Side-chain changes in an antibody Fv modelled against an Immunity protein 40 domain

The target was an Immunity protein 40 domain-containing protein from Actinomycetes.

Target sequence: MTVTDLSFLQPDLQSGARCDPNGEVSWPASQASAVIEALAGSGRLILGLDIRDYQSDGTFIEVPRWSYTGSDVQEACSIALAVLSHGDLPGEWVLVTW

Starting Fv, heavy chain (HC) and light chain (LC), each numbered sequentially: VH: EVQLVESGGGLIQPGGSLRLSCAASGLELRYFDMHWVRQAPGKGLEWVSVLKLKGKTHYADSVKGRFTISRNNSKNTLYLQMNSLRAEDTAIYYCARDQFLGFDSWGQGTLVTVSS VL: DIQMTQSPSSVSASVGDRVTITCRASQGISIYLAWYQQKPGKAPQLLIYAASILQSGVPPRFSGSGSGTDFTLTITSLQPEDFASYYCQQIDKEGIATFGGGTKVEIK

Structure prediction before any mutation:
């Protein structure tokens, strides 16, 4: 079981997080932009976004959205925000990887 | 592995109708915006239509009112109903998955020829 | 309506050449631009999305740049398999797309 450190985030972003046992962390879509900006503002490199459609039995369907192969913190942030704002999301939760 | 397979193309006279199908495997259509794109012989790519994952539709002006995009989620199949066909509708028709900021999966296309 | 102006319409080049293709949008489109390669008789394949990000499996000799209205696809050392047609494309937030007119890269 892996526990991801979220202490650099504001309290509402910490409490909004859905943490999986493998260390993956998802947020409600309404918080995802704030999380992306906070990650970049702390110098953390965003590596990807996926959209999750959690089912009533606790399983989820994961829709890959985007992954980043560069090393520029601000570039990753800008693209992540553009990816989130472009069109509809196929689920209410955003998995953010850094 | 994502796979898209178009069918339903053929030879038809002007004014006729055809329905194209795009059978999907390795993805659930309900999670993606899906597109039709056509290419006339020897010409470039022309966007035709989108069915957005939440159900809204858009069409190119050249086909608006004559073409209808739809899907059947239980069959995982996208459709293009083409009515009042014209010679300028002659093209290979592709279906494509929109993976946000790019169409990352395409079928191999189905040929529609409109000729008297 | 967004118009995409792509140039040149064709280019003759040799293996090893640098090839540059440009695409201009009639209004700002941020980074919402993709590049596709199409070989004769085949469906298009995505090369670059978000103006500059290589699709998985695309060789690093391909690169994209630009934002706003002016975009460039560069092939830094042309290979035999790169002789193909190339298209830029914008997609807006409603999913309405527009392709450029295409560029045919031919062997000299």
């Amino acid at each position: 079981m892996t526990v991801t450190d979220l202490s650099f985030l504001q309290p509402d972003l910490q409490s909004g997080a859905r943490c999986d046992p493998n260390g993956e962390v998802s947020w409600p879509a309404s918080q995802a932009s704030a999380v992306i900006e906070a990650l970049a503002g702390s110098g953390r490199l965003i590596l990807g976004l996926d959209i999750r459609d959690y089912q009533s039995d606790g399983t989820f369907i994961e829709v890959p959205r985007w992954s980043y192969t560069g090393s520029d913190v601000q570039e990753a942030c800008s693209i992540a925000l553009a990816v989130l704002s472009h069109g509809d999301l196929p689920g209410e939760w955003v998995l953010v990887t850094w | 592995e994502v796979q898209l397979v178009e069918s339903g193309g053929g030879l038809i006279q002007p004014g006729g109708s055809l329905r194209l199908s795009c059978a999907a495997s390795g993805l659930e259509l309900r999670y993606f915006d899906m597109h039709w794109v056509r290419q006339a012989p020897g010409k470039g790519l022309e966007w035709v239509s989108v069915l957005k994952l939440k159900g809204k539709t858009h069409y190119a002006d050249s086909v608006k009112g004559r073409f209808t995009i739809s899907r059947n989620n239980s069959k995982n199949t996208l459709y293009l109903q083409m009515n009042s066909l014209r010679a300028e509708d002659t093209a290979i028709y592709y279906c494509a998955r929109d993976q946000f900021l790019g169409f990352d999966s395409w079928g191999q296309g189905t040929l529609v020829t409109v000729s008297s | 309506d967004i118009q995409m102006t792509q140039s040149p319409s064709s280019v003759s080049a040799s293996v090893g050449d640098r090839v540059t293709i440009t695409c201009r949008a009639s209004q700002g489109i941020s980074i919402y631009l993709a590049w596709y390669q199409q070989k004769p008789g085949k469906a298009p394949q995505l090369l670059i999305y978000a103006a500059s990000i290589l699709q998985s499996g695309v060789p690093p000799r391909f690169s994209g740049s630009g934002s706003g209205t002016d975009f460039t696809l560069t092939i830094t050392s042309l290979q035999p398999e790169d002789f193909a047609s190339y298209y830029c494309q914008q997609i807006d937030k409603e999913g309405i797309a527009t392709f450029g007119g295409g560029t045919k890269v031919e062997i000299k």

All structures and effects on binding were computed by structure prediction, and none was measured.

The first mutant, HC F100R in CDR-H3, left predicted binding essentially unchanged. HC Phe100 had rested against target Arg65 and Pro90. The arginine exchanged Pro90 for Val83 and brought its positive charge close to Arg65, so any gain may have been offset by repulsion. The starting Fv remained the parent sequence.

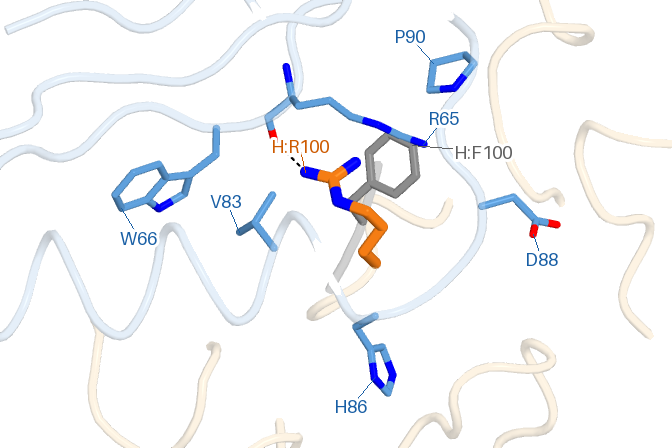
HC F100R with target Arg65, Val83 and Pro90, showing the old side chain in gray, the new one in orange and the target in blue. Here and below, any dashes link polar atoms that lie close in one sampled model; the text counts only contacts that most of the models share.

HC F100E was predicted to improve binding. Where phenylalanine had offered only packing, glutamate formed a salt bridge with target Arg65 and hydrogen bonds to His86 and the Gly87 backbone. These polar pairings probably outweighed the loss of the Pro90 contact and of hydrogen bonds elsewhere. This mutant became the parent sequence.

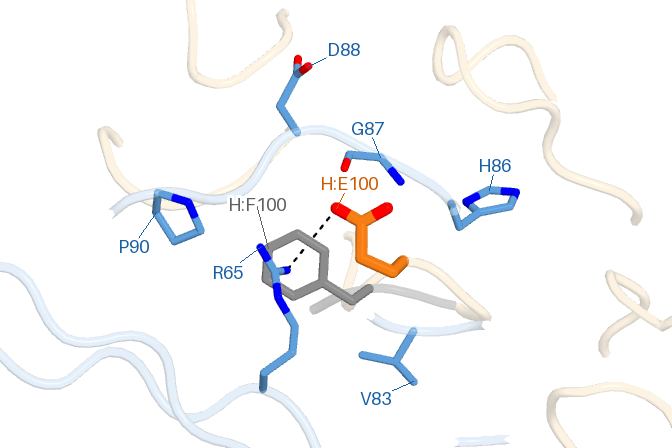
HC F100E with target Arg65, His86 and Gly87.

The double mutant HC L53A/LC Y49T scored below the parent sequence. In CDR-H2, alanine gained a backbone hydrogen bond to target Asp88 but no longer reached Leu89. In the framework, threonine gave up the packing and hydrogen bond that LC Tyr49 had made with target Trp66. HC Glu100 also lost its salt bridge, and neither change could be singled out.

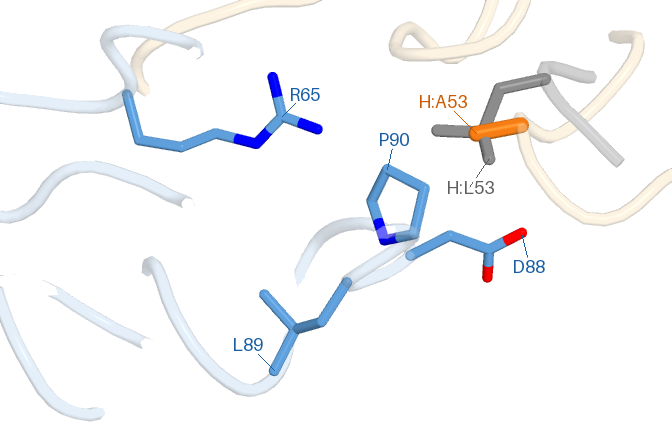
HC L53A with target Asp88, Leu89 and Pro90.

HC L53Y/LC I53N was expected to reduce affinity sharply. The tyrosine kept the leucine's contacts with target Asp88, Leu89 and Pro90 and added a hydrogen bond to the Leu89 backbone. In CDR-L2, however, LC Ile53 had lain against target Glu75 and Ile79, whereas asparagine only grazed Tyr68 and Ile79. Poorer nonpolar cover of this helix was a plausible cause, although the tyrosine may have contributed.

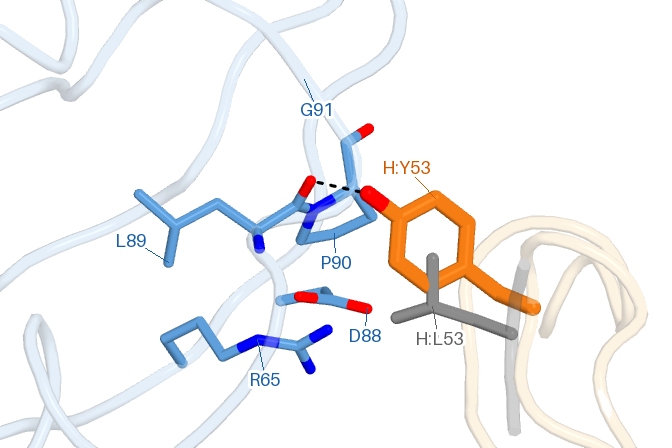
HC L53Y with target Asp88, Leu89 and Pro90.

HC D98H/LC Y32V outperformed the parent sequence in silico. HC Asp98 in CDR-H3 had made no stable contact, but histidine packed against target His86. In CDR-L1, valine kept the tyrosine's contact with His86 and released Ala82. Nearby, HC Asp33 and HC Lys54 gained hydrogen bonds with target Asp88, while the salt bridge from HC Glu100 disappeared. A closer fit around this target loop may have explained the gain, and both changes were carried forward.

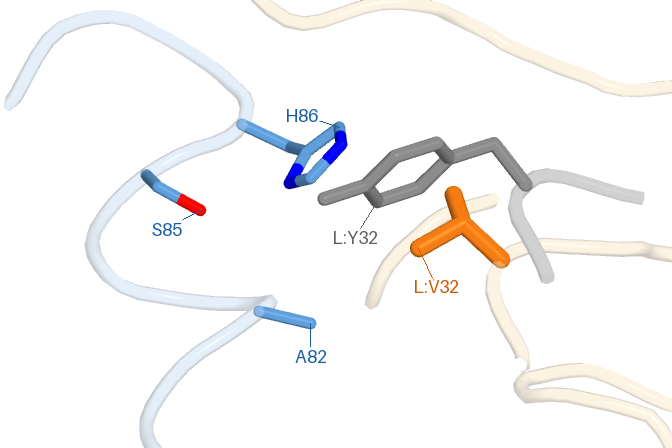
LC Y32V with target Ala82, Ser85 and His86.

With LC Y49F/K93Y, predicted binding was reduced. Lacking the tyrosine hydroxyl, LC Phe49 could not hydrogen-bond to target Trp66 and merely brushed it. In CDR-L3, LC Tyr93 lay against target Ser85 and His86 as the lysine had, so the ring found no new partner. Either change could have been responsible.

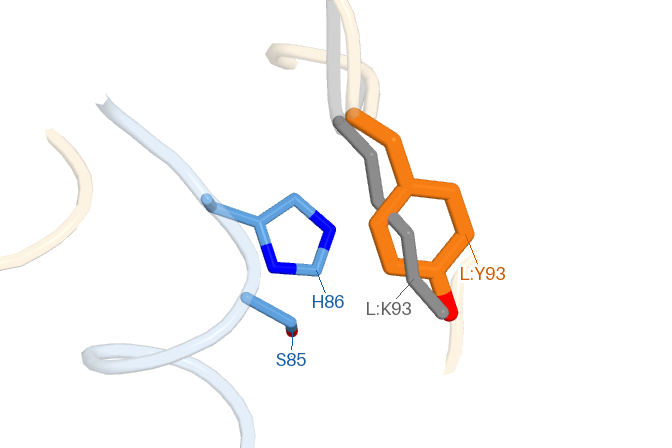
LC K93Y with target Ser85 and His86.

HC L53V/LC Y49H was expected to enhance affinity, and it became the parent sequence. Valine released target Leu89, retained Asp88 and Pro90, and formed a backbone hydrogen bond to Asp88, while HC Asp33 settled against target Gly87. The histidine lost the tyrosine's hold on Trp66. HC L53A/LC Y49T had made much the same trade in an earlier parent and fared worse, so these contacts alone did not explain the gain.

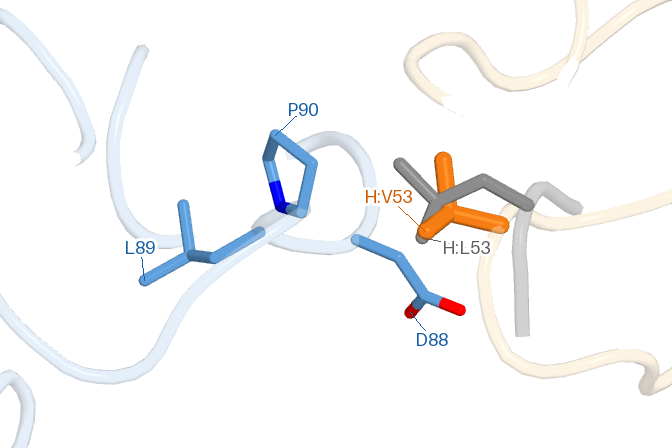
HC L53V with target Asp88, Leu89 and Pro90.

The single mutant HC L101Q scored far below the parent sequence. HC Leu101 in CDR-H3 had fitted against target Ala82, Val83 and His86, where the helix runs into the loop. Glutamine touched only Ala82, which suggested that a polar amide was poorly suited to this largely nonpolar patch.

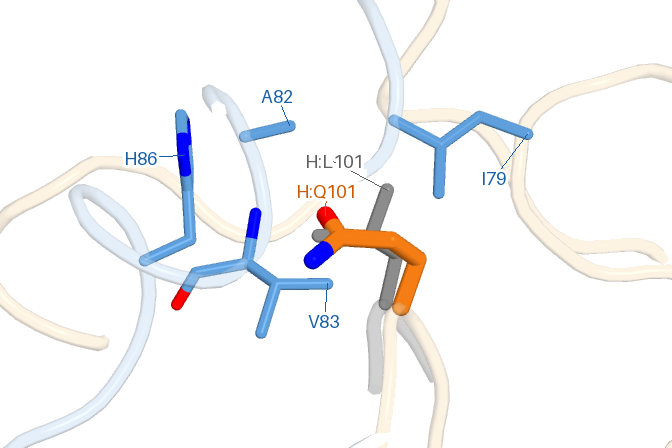
HC L101Q with target Ala82, Val83 and His86.

HC D33T, in CDR-H1, was predicted to impair binding severely. Despite lying near the like charge of target Asp88, the aspartate had hydrogen-bonded to that residue's backbone and packed against Gly87. Threonine made only glancing contact with Asp88, and HC His98 lost its contact with target His86. The backbone interaction apparently mattered more than relief of the repulsion.

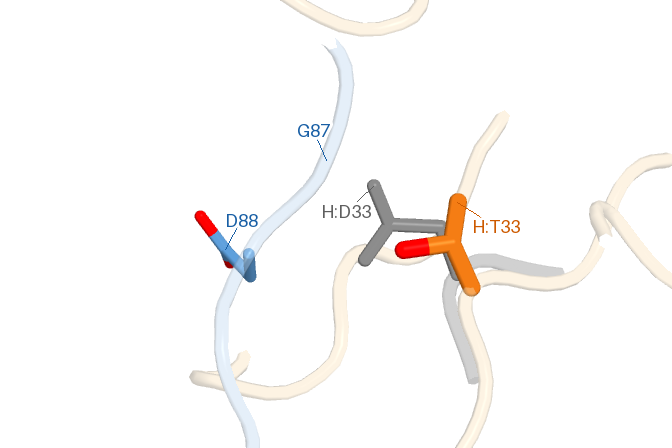
HC D33T with target Gly87 and Asp88.

LC V32Q underperformed in silico. Glutamine packed against target His86 just as valine had, so the contacts offered no explanation. The longer, more flexible side chain may have been costlier to hold in place.

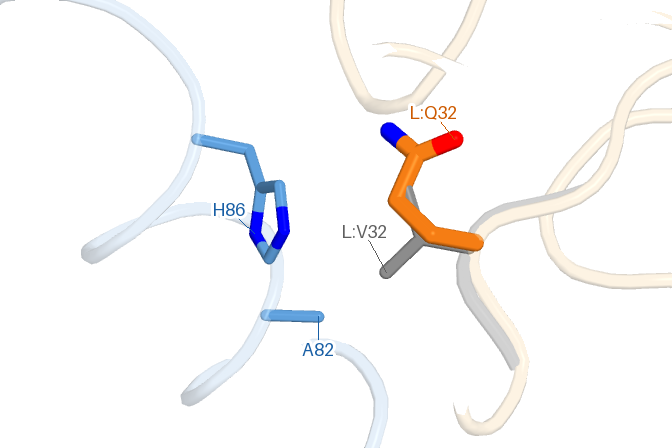
LC V32Q with target Ala82 and His86.

Predicted binding was greatly reduced for HC D33N/V53L. Asparagine hydrogen-bonded to target Asp88 but lost the aspartate's hold on its backbone and on Gly87. Leucine still touched Asp88 and Pro90, without the valine's backbone hydrogen bond. HC Lys54 also let go of Asp88, and HC His98 of His86. The resemblance to HC D33T pointed to the missing aspartate, although the leucine could not be excluded.

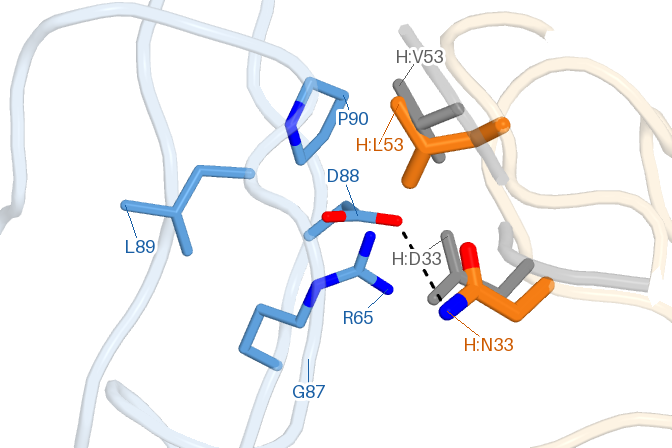
HC D33N/V53L with target Gly87, Asp88 and Pro90.

HC K54R/LC I91L scored about level with the parent sequence. In CDR-H2, arginine preserved the lysine's contacts with target Asp88 and added a hydrogen bond to the Leu89 backbone and a salt bridge with Glu92. In CDR-L3, leucine skimmed target His86 as isoleucine had. The new polar bonds may have done little more than replace bonds to water, and neither change was kept.

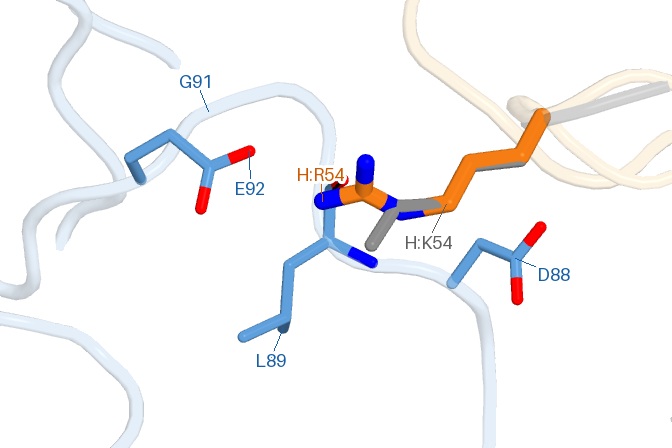
HC K54R with target Asp88, Leu89 and Glu92.

HC L101S was expected to reduce affinity greatly. In place of the leucine's packing against target Ala82, Val83 and His86, serine only just reached Val83, and HC His98 again lost His86. Together with the glutamine mutant, this implied a need for nonpolar bulk at this position.

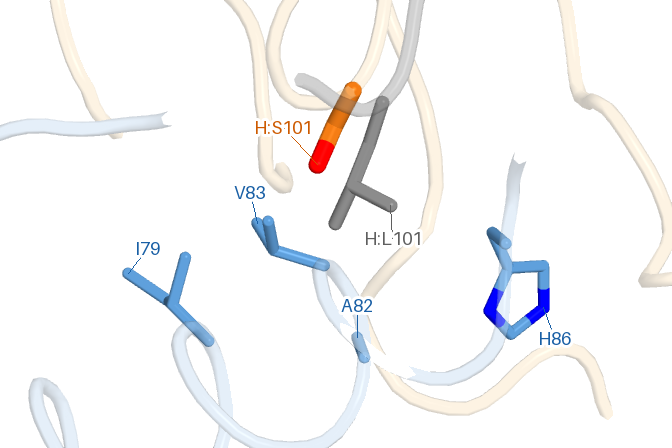
HC L101S with target Ala82, Val83 and His86.

HC F32Y/L101Q underperformed by a wide margin in silico. In CDR-H1, tyrosine rested on target Val63 as phenylalanine had, while glutamine again kept only Ala82. HC L101Q alone had caused a large predicted loss, and the added hydroxyl did not rescue it.

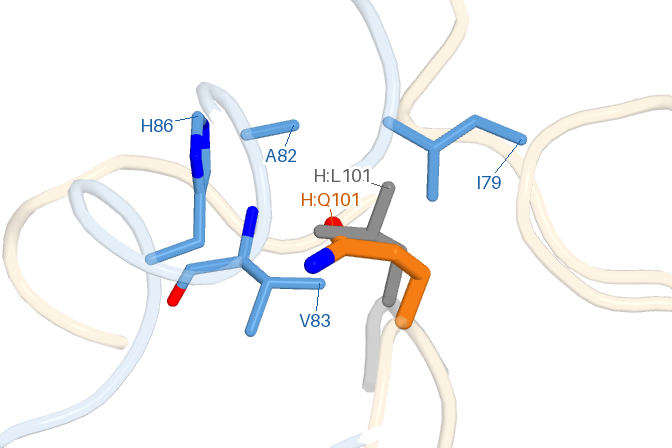
HC L101Q with target Ala82, Val83 and His86.

HC Y31L/LC S52A had little effect on predicted binding and was not retained. In CDR-H1, leucine kept the tyrosine's contacts with target Val63 and Pro90 but not Ile61. In CDR-L2, alanine gave up the serine's faint contact with target Glu75. Both lost contacts appeared to be peripheral.

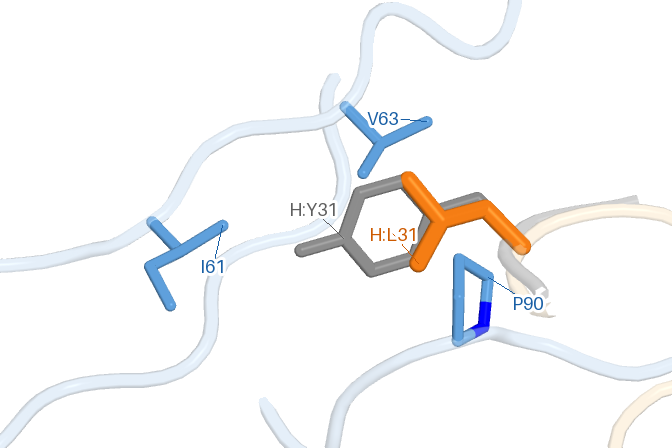
HC Y31L with target Ile61, Val63 and Pro90.

The best design therefore carried HC L53V/D98H/F100E and LC Y32V/Y49H. It scored far above the starting Fv, and its interface was modelled with confidence.

Final sequence: VH: EVQLVESGGGLIQPGGSLRLSCAASGLELRYFDMHWVRQAPGKGLEWVSVLKVKGKTHYADSVKGRFTISRNNSKNTLYLQMNSLRAEDTAIYYCARHQELGFDSWGQGTLVTVSS VL: DIQMTQSPSSVSASVGDRVTITCRASQGISIVLAWYQQKPGKAPQLLIHAASILQSGVPPRFSGSGSGTDFTLTITSLQPEDFASYYCQQIDKEGIATFGGGTKVEIK

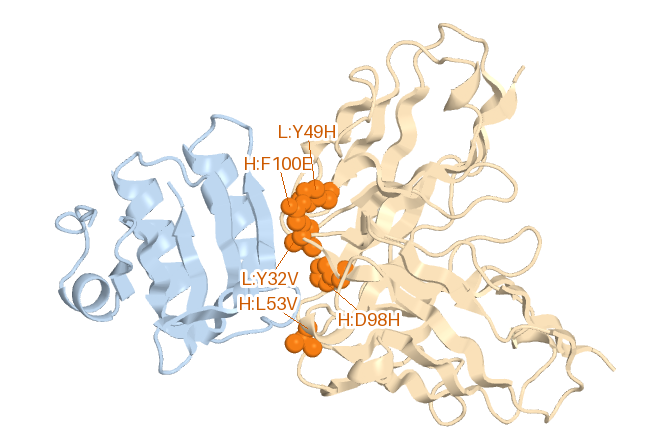
The final complex, with the target in pale blue, the Fv in pale orange and side chains that differ from the start as orange spheres.

Overall, the predictions favored a close fit to the target surface from Ala82 to Pro90. The clearest preferences were for the nonpolar HC Leu101 against Ala82, Val83 and His86, and for HC Asp33 against the Gly87 and Asp88 backbone. HC His98, LC Val32 and LC Lys93 surrounded target His86, while the compact HC Val53, flanked by HC Lys52 and HC Lys54, engaged Asp88. Nonpolar contacts from HC Tyr31 and HC Phe32 to target Val63, and from LC Ile53 to Ile79, completed the interface. Glutamate was preferred at HC position 100, although it ended against target Trp66 without its salt bridge.

The predictions argued against polar replacements for HC Leu101, glutamine at LC position 32 and removal of HC Asp33 to relieve its apparent charge clash. Less certainly, they also disfavored a polar residue at LC position 53. Extra polar bonds at the edge of the site brought no evident benefit.